Designing a minibinder against a Thioclava DUF6455 protein

The target is a DUF6455 domain-containing protein from Thioclava.

Target sequence: MCAAKNLNRHAAMMNRMAQLMGADLSAEMAQGRLSGEGWKDALIRCTECTDPEACVVWLSERDPAQAPAEAPPSYCENRLMMSRLREAARARTEGVE

Starting binder sequence: SEKEALLKGLNTVADFLELVRKGKATKKEAEEAMEKVKEILKGTPYEKAFLDQIKMFMKAVES

A model of the two together, with the target as the first chain:
């Protein structure tokens, strides 16, 4: 019943979480690393989160412009995807050498 | 049902994103996807979110 407010909120949280991992979901899509099915599954997983209030606080405490977070929160339903984004972003920085 | 409409809307966005992934998305495809989303999700709160997602991904293609 509250799925609509939940969905909009989770889409925004998911985008911000990716930014904190050092990634841009639109860029991941354009580069072929994120499929439309992957985006759909990620959003559904995010709406199944048991602790969205903790996630909001976690996101509010961080600024992606300053520094990427080291890892997603352990309770994030998308922590595997977000960790992969973080590692890919880290590899790009280290791969400059 | 509401669940069916949600899934149809998700699939509509996913189909457009597949065109983005393949480098074949244009403004025309984005407009067509948004029209389908409007029809499928008309009167629901999901409509705005899905329209915004299409716009976000198309903006990245255009830049």
């Amino acid at each position: 019943m509250c799925a609509a407010k939940n969905l909009n909120r989770h889409a925004a949280m998911m985008n911000r979480m990716a930014q904190l991992m050092g990634a841009d979901l639109s860029a991941e899509m354009a580069q072929g690393r994120l499929s439309g099915e992957g985006w759909k599954d990620a959003l559904i997983r995010c709406t199944e989160c048991t602790d969205p209030e903790a996630c909001v606080v976690w996101l509010s405490e961080r600024d992606p412009a300053q520094a990427p977070a080291e890892a997603p929160p352990s309770y994030c339903e998308n922590r595997l995807m977000m960790s992969r984004l973080r590692e890919a972003a880290r590899a790009r920085t280290e791969g400059v050498e | 049902s509401e669940k069916e409409a949600l899934l149809k809307g998700l699939n509509t966005v996913a189909d457009f994103l597949e065109l983005v992934r393949k480098g074949k998305a244009t403004k025309k495809e984005a407009e067509e996807a948004m029209e389908k989303v409007k029809e499928i999700l008309k009167g629901t709160p999901y409509e705005k979110a899905f329209l915004d997602q299409i716009k976000m991904f198309m903006k990245a293609v255009e830049s």

Every structure and outcome here comes from prediction rather than measurement.

The first candidate makes the mutation F57I in the binder's helix 3. The starting design has no reliable placement on the target, so F57 has no contacts to report. Carrying F57I, the binder is predicted to be about the same as before. Trading the ring for a branched side chain leaves its placement unresolved, and the starting design remains the incumbent, the best design so far.

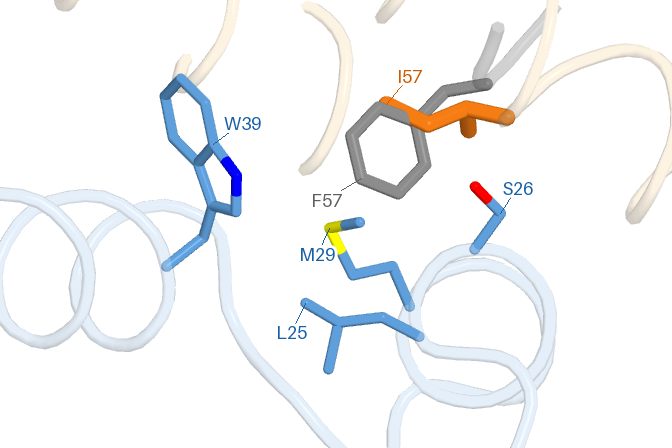
F57I beside target L25, S26, M29 and W39, with the old side chain gray, the new one orange and the target's residues blue. Throughout, dashed lines are the polar contacts of just the one model drawn; the text counts only contacts that most of the models share.

Next comes A14S, which adds a hydroxyl to a helix 1 alanine whose partners are likewise unknown. If I had to sum up the prediction in a word, it'd be neutral. There is still no dependable pose to interpret, and A14 stays.

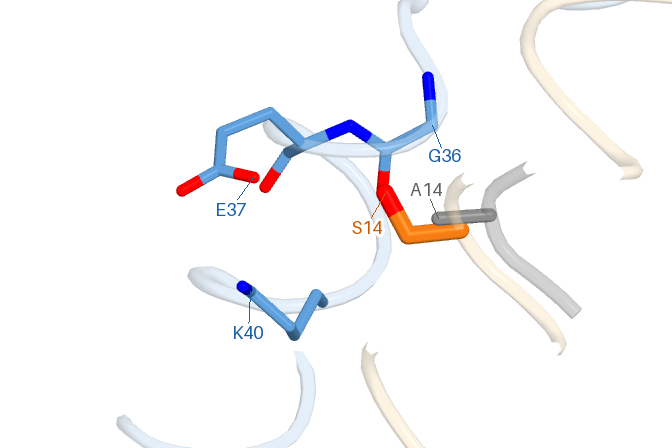
A14S near target G36, E37 and K40.

N11K in helix 1 arrives with F50L and Q53K in helix 3, again with no established contacts for the old residues. Bottom line on this trio: poorer predicted binding. The lysines add positive charge and the leucine replaces an aromatic ring, but without a trustworthy pose, contacts can't explain the drop.

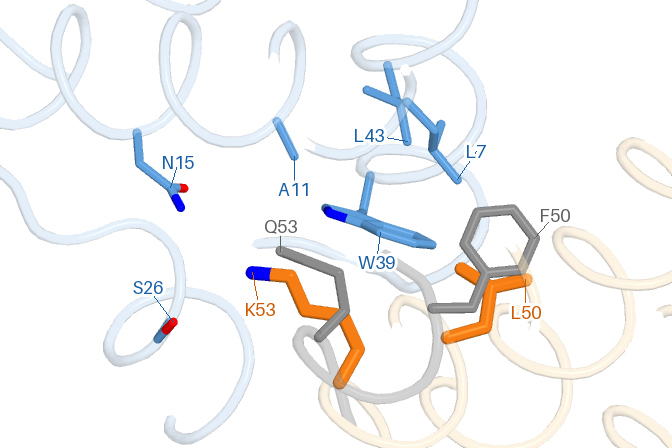
Q53K and F50L among target L7, A11, N15, S26, W39 and L43.

The next candidate combines F50H and A60G in helix 3 with S63Q at the binder's tail, all at positions with undefined contacts. Carrying these, the design is predicted to bind more strongly, and it becomes the incumbent. It now has a definite pose: H50 grazes target L7, G60 brushes target S26, and Q63 makes no lasting contact. Dropping a methyl group at position 60 might let the helix settle closer, but such light contacts explain little, and no one mutation can take the credit.

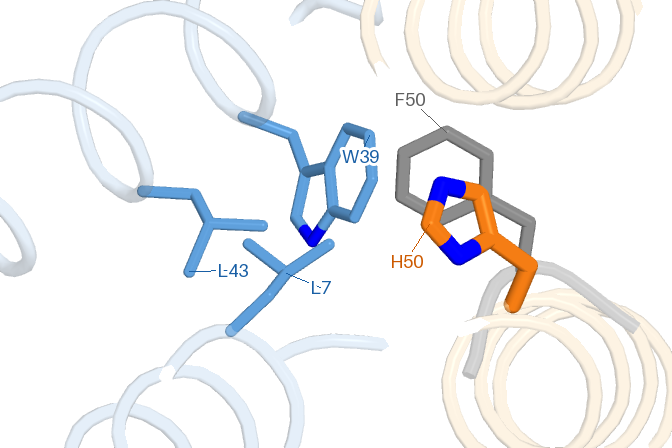
F50H beside target L7, W39 and L43.

K3R changes a helix 1 lysine that has no regular partner on the target. In a word, the computed effect is neutral. Arginine keeps the charge and finds no partner either, which is probably why so little changes. The incumbent keeps K3.

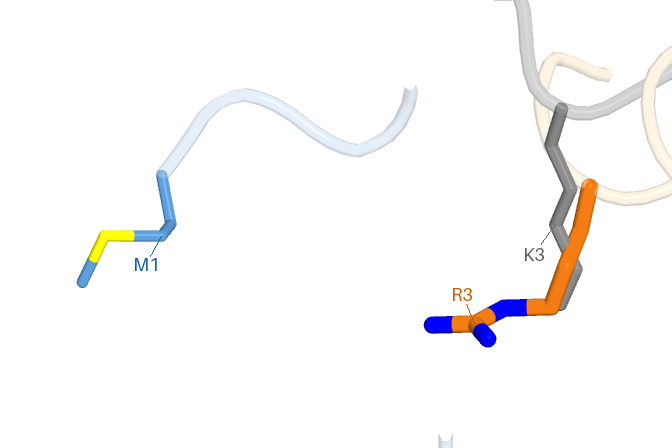
K3R shown with target M1.

A14I, E18P and Y46W all alter the interface. In helix 1, A14 rests against target G36 while E18 hydrogen-bonds to that glycine's backbone, and in helix 3, Y46 lies against target A4 and L7. The bottom line is far poorer predicted binding, with no reliable pose. Proline can't make the glutamate's hydrogen bond and tends to break helices, while isoleucine and tryptophan may crowd their sites. Any of them could be responsible.

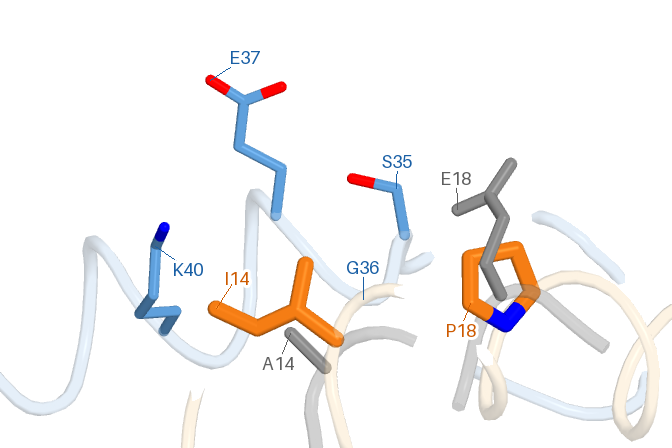
A14I and E18P overlaid on the incumbent's pose, near target S35, G36, E37 and K40.

K3I, L6Q and R21K all fall in helix 1. K3 has no stable contact, L6 just reaches target L7, and R21 leans on target G32 and S35. With these mutations, the binder is expected to be much weaker than the incumbent, and its placement becomes uncertain. One possibility is that a polar glutamine at position 6 disturbs the binder's own hydrophobic packing, though the three effects can't be separated.

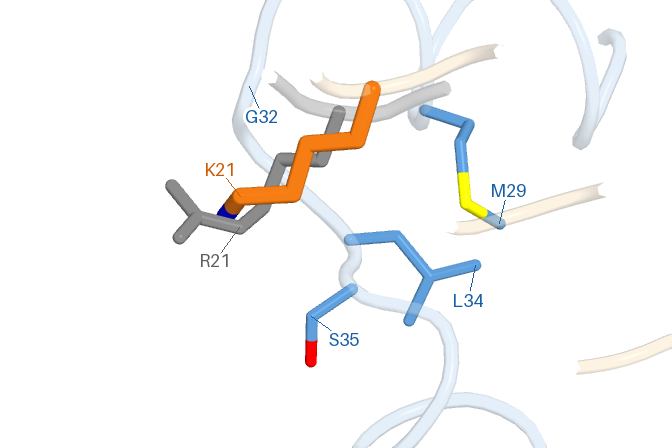
R21K beside target M29, G32, L34 and S35.

N11Q lengthens a helix 1 side chain that hydrogen-bonds to target K40. My one-word summary of this prediction is neutral. Glutamine makes the same bond, suggesting that the flexible lysine can meet an amide at either length. N11 is retained.

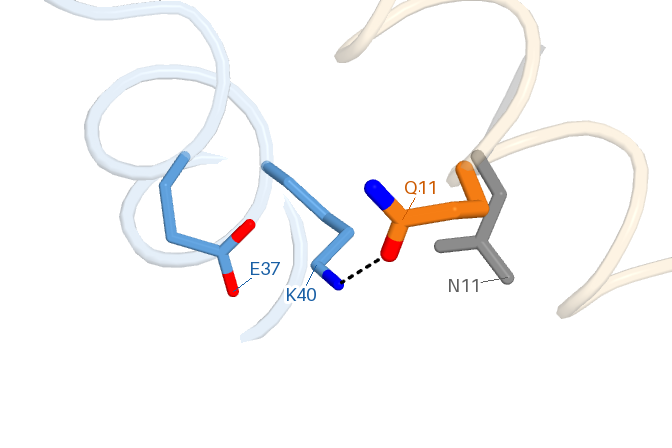
N11Q with target E37 and K40.

L17M replaces a helix 1 leucine nestled against target M29 and W39. Bottom line on L17M: far poorer modelled binding. The binder no longer docks convincingly, and here a single mutation is responsible. Methionine is also hydrophobic, but it is unbranched and more flexible, so this patch seems to depend on leucine's shape as well as its greasiness.

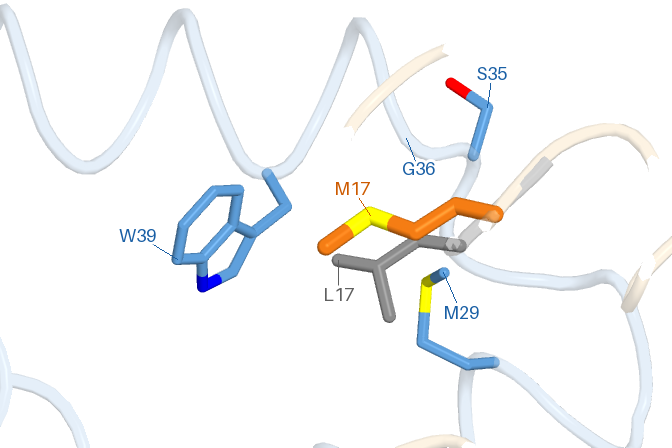
L17M beside target M29, S35, G36 and W39.

Another candidate brings together L17P, A49V and G60F. L17 sits against target M29 and W39, while in helix 3, A49 meets target N8 and G60 skims target S26. Carrying all three, the binder is predicted to be far weaker, and it loses its defined pose. Proline probably distorts helix 1 while removing the leucine's packing, and the two larger side chains may hold helix 3 away from the target.

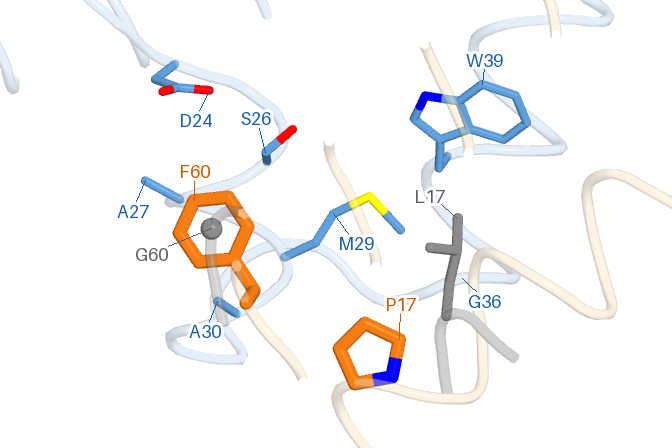
G60F and L17P near target residues including S26, M29, A30 and W39.

A14P, H50L and F57Y come next. A14 contacts target G36, H50 lightly touches target L7, and F57 is tucked among target L25, S26, M29 and W39. If I had to give the prediction one word, it'd be worse, and by a wide margin. No clear pose survives. A proline within helix 1 and a new hydroxyl in a mostly nonpolar pocket are both plausible causes, and the result says little about any mutation alone.

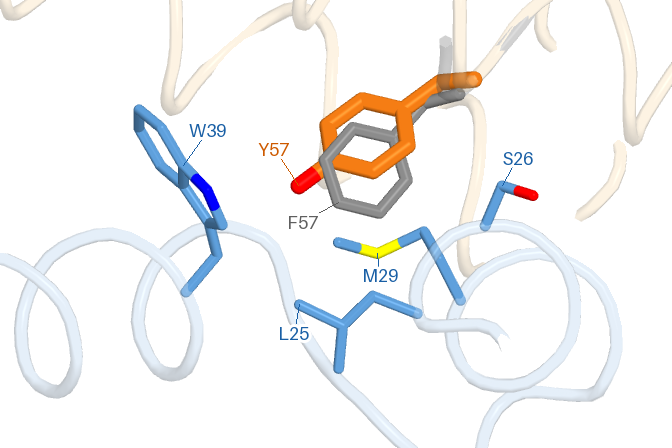
F57Y overlaid on the incumbent's pose, among target L25, S26, M29 and W39.

R21S shortens the helix 1 arginine that lies along the target's loop residues G32 and S35. The bottom line is that predicted binding is essentially unaffected. Serine contacts target M29 instead, so neither length nor positive charge appears essential here. The incumbent keeps R21.

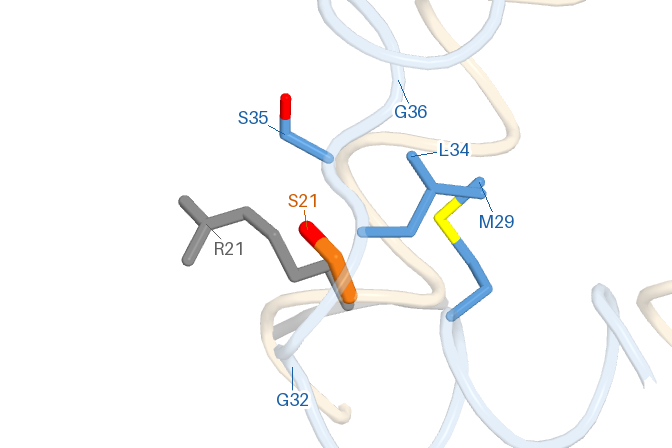
R21S with target M29, G32, L34, S35 and G36.

H50L now appears alone, changing the helix 3 histidine that only grazes target L7. Carrying H50L, the design is predicted to be a far stronger binder, and it takes over as the incumbent. L50 packs against target L7, and the binder's L10 gains a contact with target I44. A nonpolar side chain probably suits the target's leucine better than a polar ring does, and may help seat helix 1 too. Both earlier candidates containing L50 fared worse, which shows how a useful residue can be masked by its company.

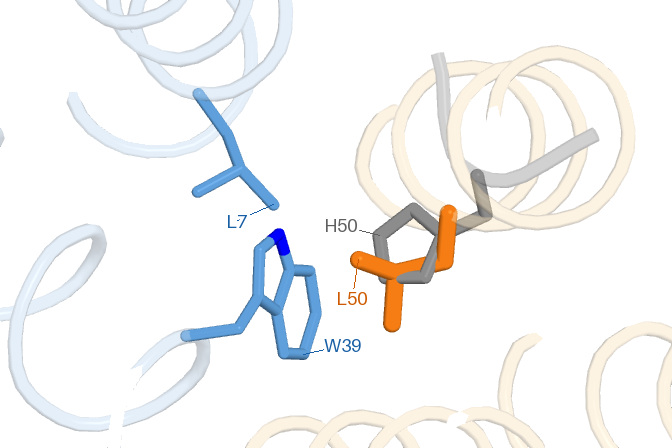
H50L beside target L7 and W39.

The next candidate carries E18N, Y46V and M56Q. E18 hydrogen-bonds to the backbone of target G36, and Y46 covers target A4 and L7. M56, in helix 3, rests on target N15 and has a backbone hydrogen bond with target S26. Summed up briefly, the prediction is much worse. N18 keeps its bond and adds one to target E37, but V46 reaches only target A4, and Q56 hardly meets target N15.

Elsewhere, the binder's V20, R21 and P45 lose contact with target M29, G32 and A4 respectively, and the binder's D15 ends up near the similarly negative target E37. Lost packing and charge repulsion likely outweigh the added hydrogen bond.

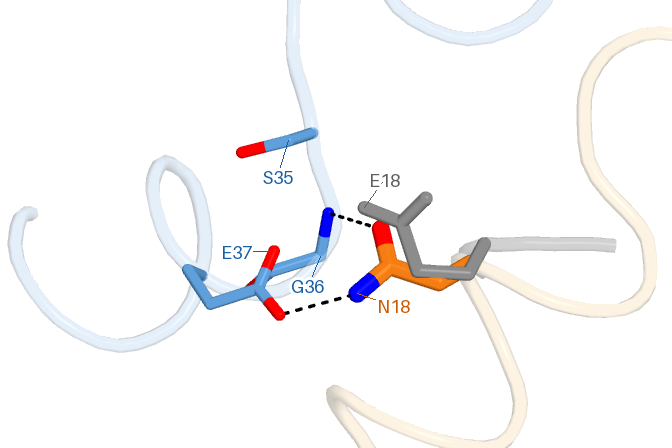
E18N near target S35, G36 and E37.

P45D changes a proline in the loop before helix 3, where it touches target A4. Bottom line on P45D: computed binding is about unchanged. The aspartate has no persistent contact, but Y46 gains a hydrogen bond to the backbone of target A4 and L50 reaches target W39. The gains may simply offset the loss, and P45 stays.

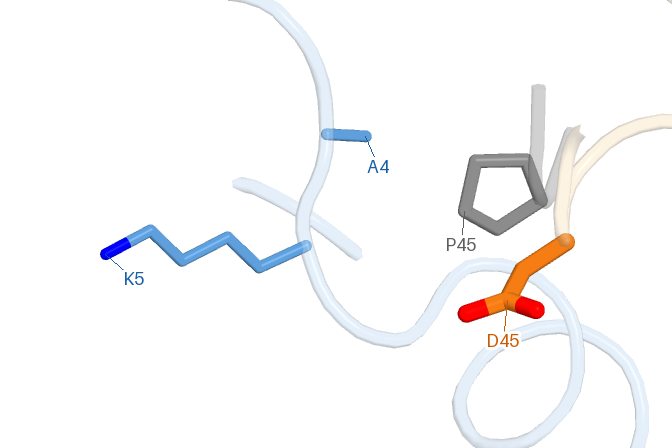
P45D with target A4 and K5.

E18D in helix 1 is combined with D52N and V61A in helix 3. E18 bonds to the backbone of target G36, D52 is at the edge of contact with target N8, and V61 has no consistent partner. With this set, the binder is expected to be stronger, and it becomes the incumbent. D18 keeps the backbone bond on a shorter side chain, N52 hydrogen-bonds to target N8, and A61 stays out of the interface. Meanwhile, P45 loses its contact with target A4, and M56 its backbone bond with target S26. An amide can both donate and accept hydrogen bonds, making N52 an appealing explanation, but no candidate isolates it.

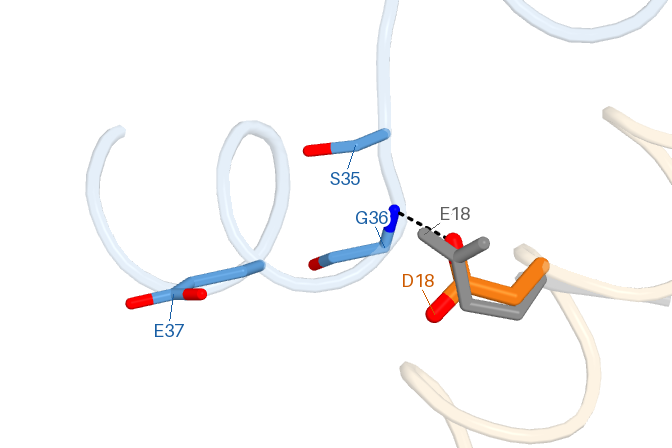
E18D beside target S35, G36 and E37.

A14N, V20T and M56L change residues that sit against target G36, M29 and N15 respectively. In a word, the modelled result is worse, and greatly so. The binder has no settled position on the target. Asparagine may be too big for the close approach to the glycine, threonine puts a hydroxyl beside a methionine, and leucine may lack the reach of M56. Their separate contributions are unknown.

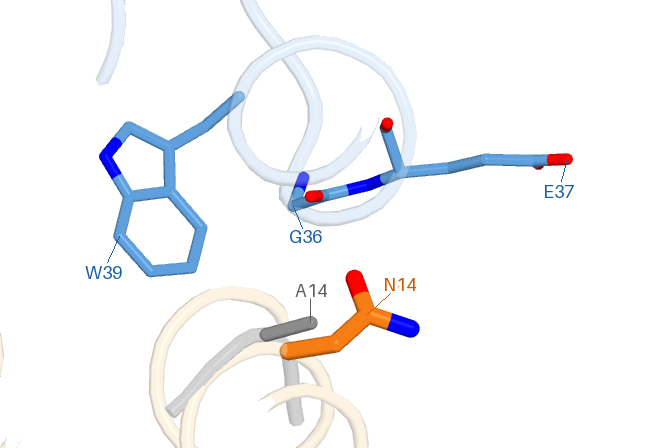
A14N near target G36, E37 and W39.

A14L, L17F and A49I each enlarge a nonpolar side chain. A14 faces target G36, L17 meets target M29 and W39, and A49 now touches target L7 and N8. The bottom line is far poorer predicted binding, with no dependable pose. The likely reason is that at least one of these sites is already full, so extra bulk pushes the surfaces apart.

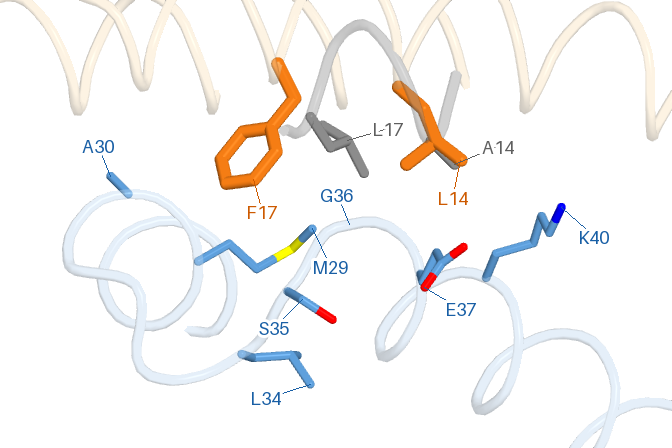
L17F and A14L among target residues including M29, L34, G36 and K40.

The best design overall is the incumbent carrying E18D, F50L (by way of histidine), D52N, A60G, V61A and S63Q. It is predicted to bind far better than the start, with a confidently modelled interface.

Final binder sequence: SEKEALLKGLNTVADFLDLVRKGKATKKEAEEAMEKVKEILKGTPYEKALLNQIKMFMKGAEQ

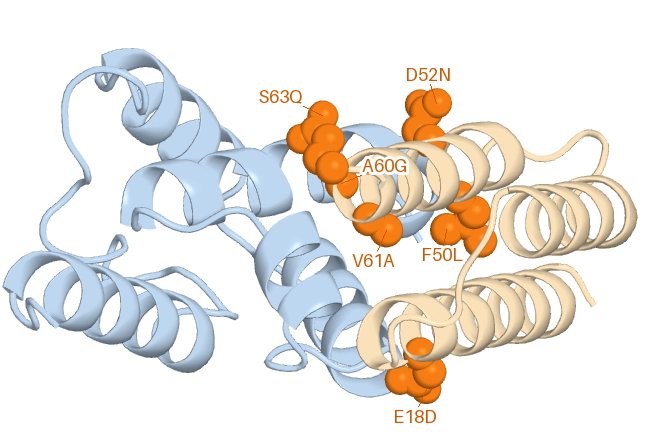
The final complex, with the target pale blue, the binder pale orange and the side chains that differ from the start as orange spheres.

The predictions favor a binder whose helices 1 and 3 fit closely around the target's W39, M29 and L7. The binder's L10, V13, L17, L50 and F57 supply hydrophobic contacts to target W39, which Q53 both touches and hydrogen-bonds. L17, V20 and F57 cover target M29, while Y46, A49 and L50 cover target L7, and M56 rests on target N15. The clearest preferences, each shown by a single mutation, are leucine over methionine at position 17 and leucine over histidine at position 50.

Around that core, the favored design has polar side chains with specific partners: an amide at position 11 for target K40, an acceptor such as aspartate at 18 for the backbone of target G36, and probably asparagine at 52 for target N8. Binder positions 3, 21 and 45 tolerate the single mutations tried.

The remaining advice rests on grouped mutations and is less certain. The predictions favor keeping binder positions 14, 49 and 60 small and retaining Y46, M56 and F57. They argue against proline within helix 1, polar replacements for nonpolar packing residues, and extra bulk where the two surfaces already meet.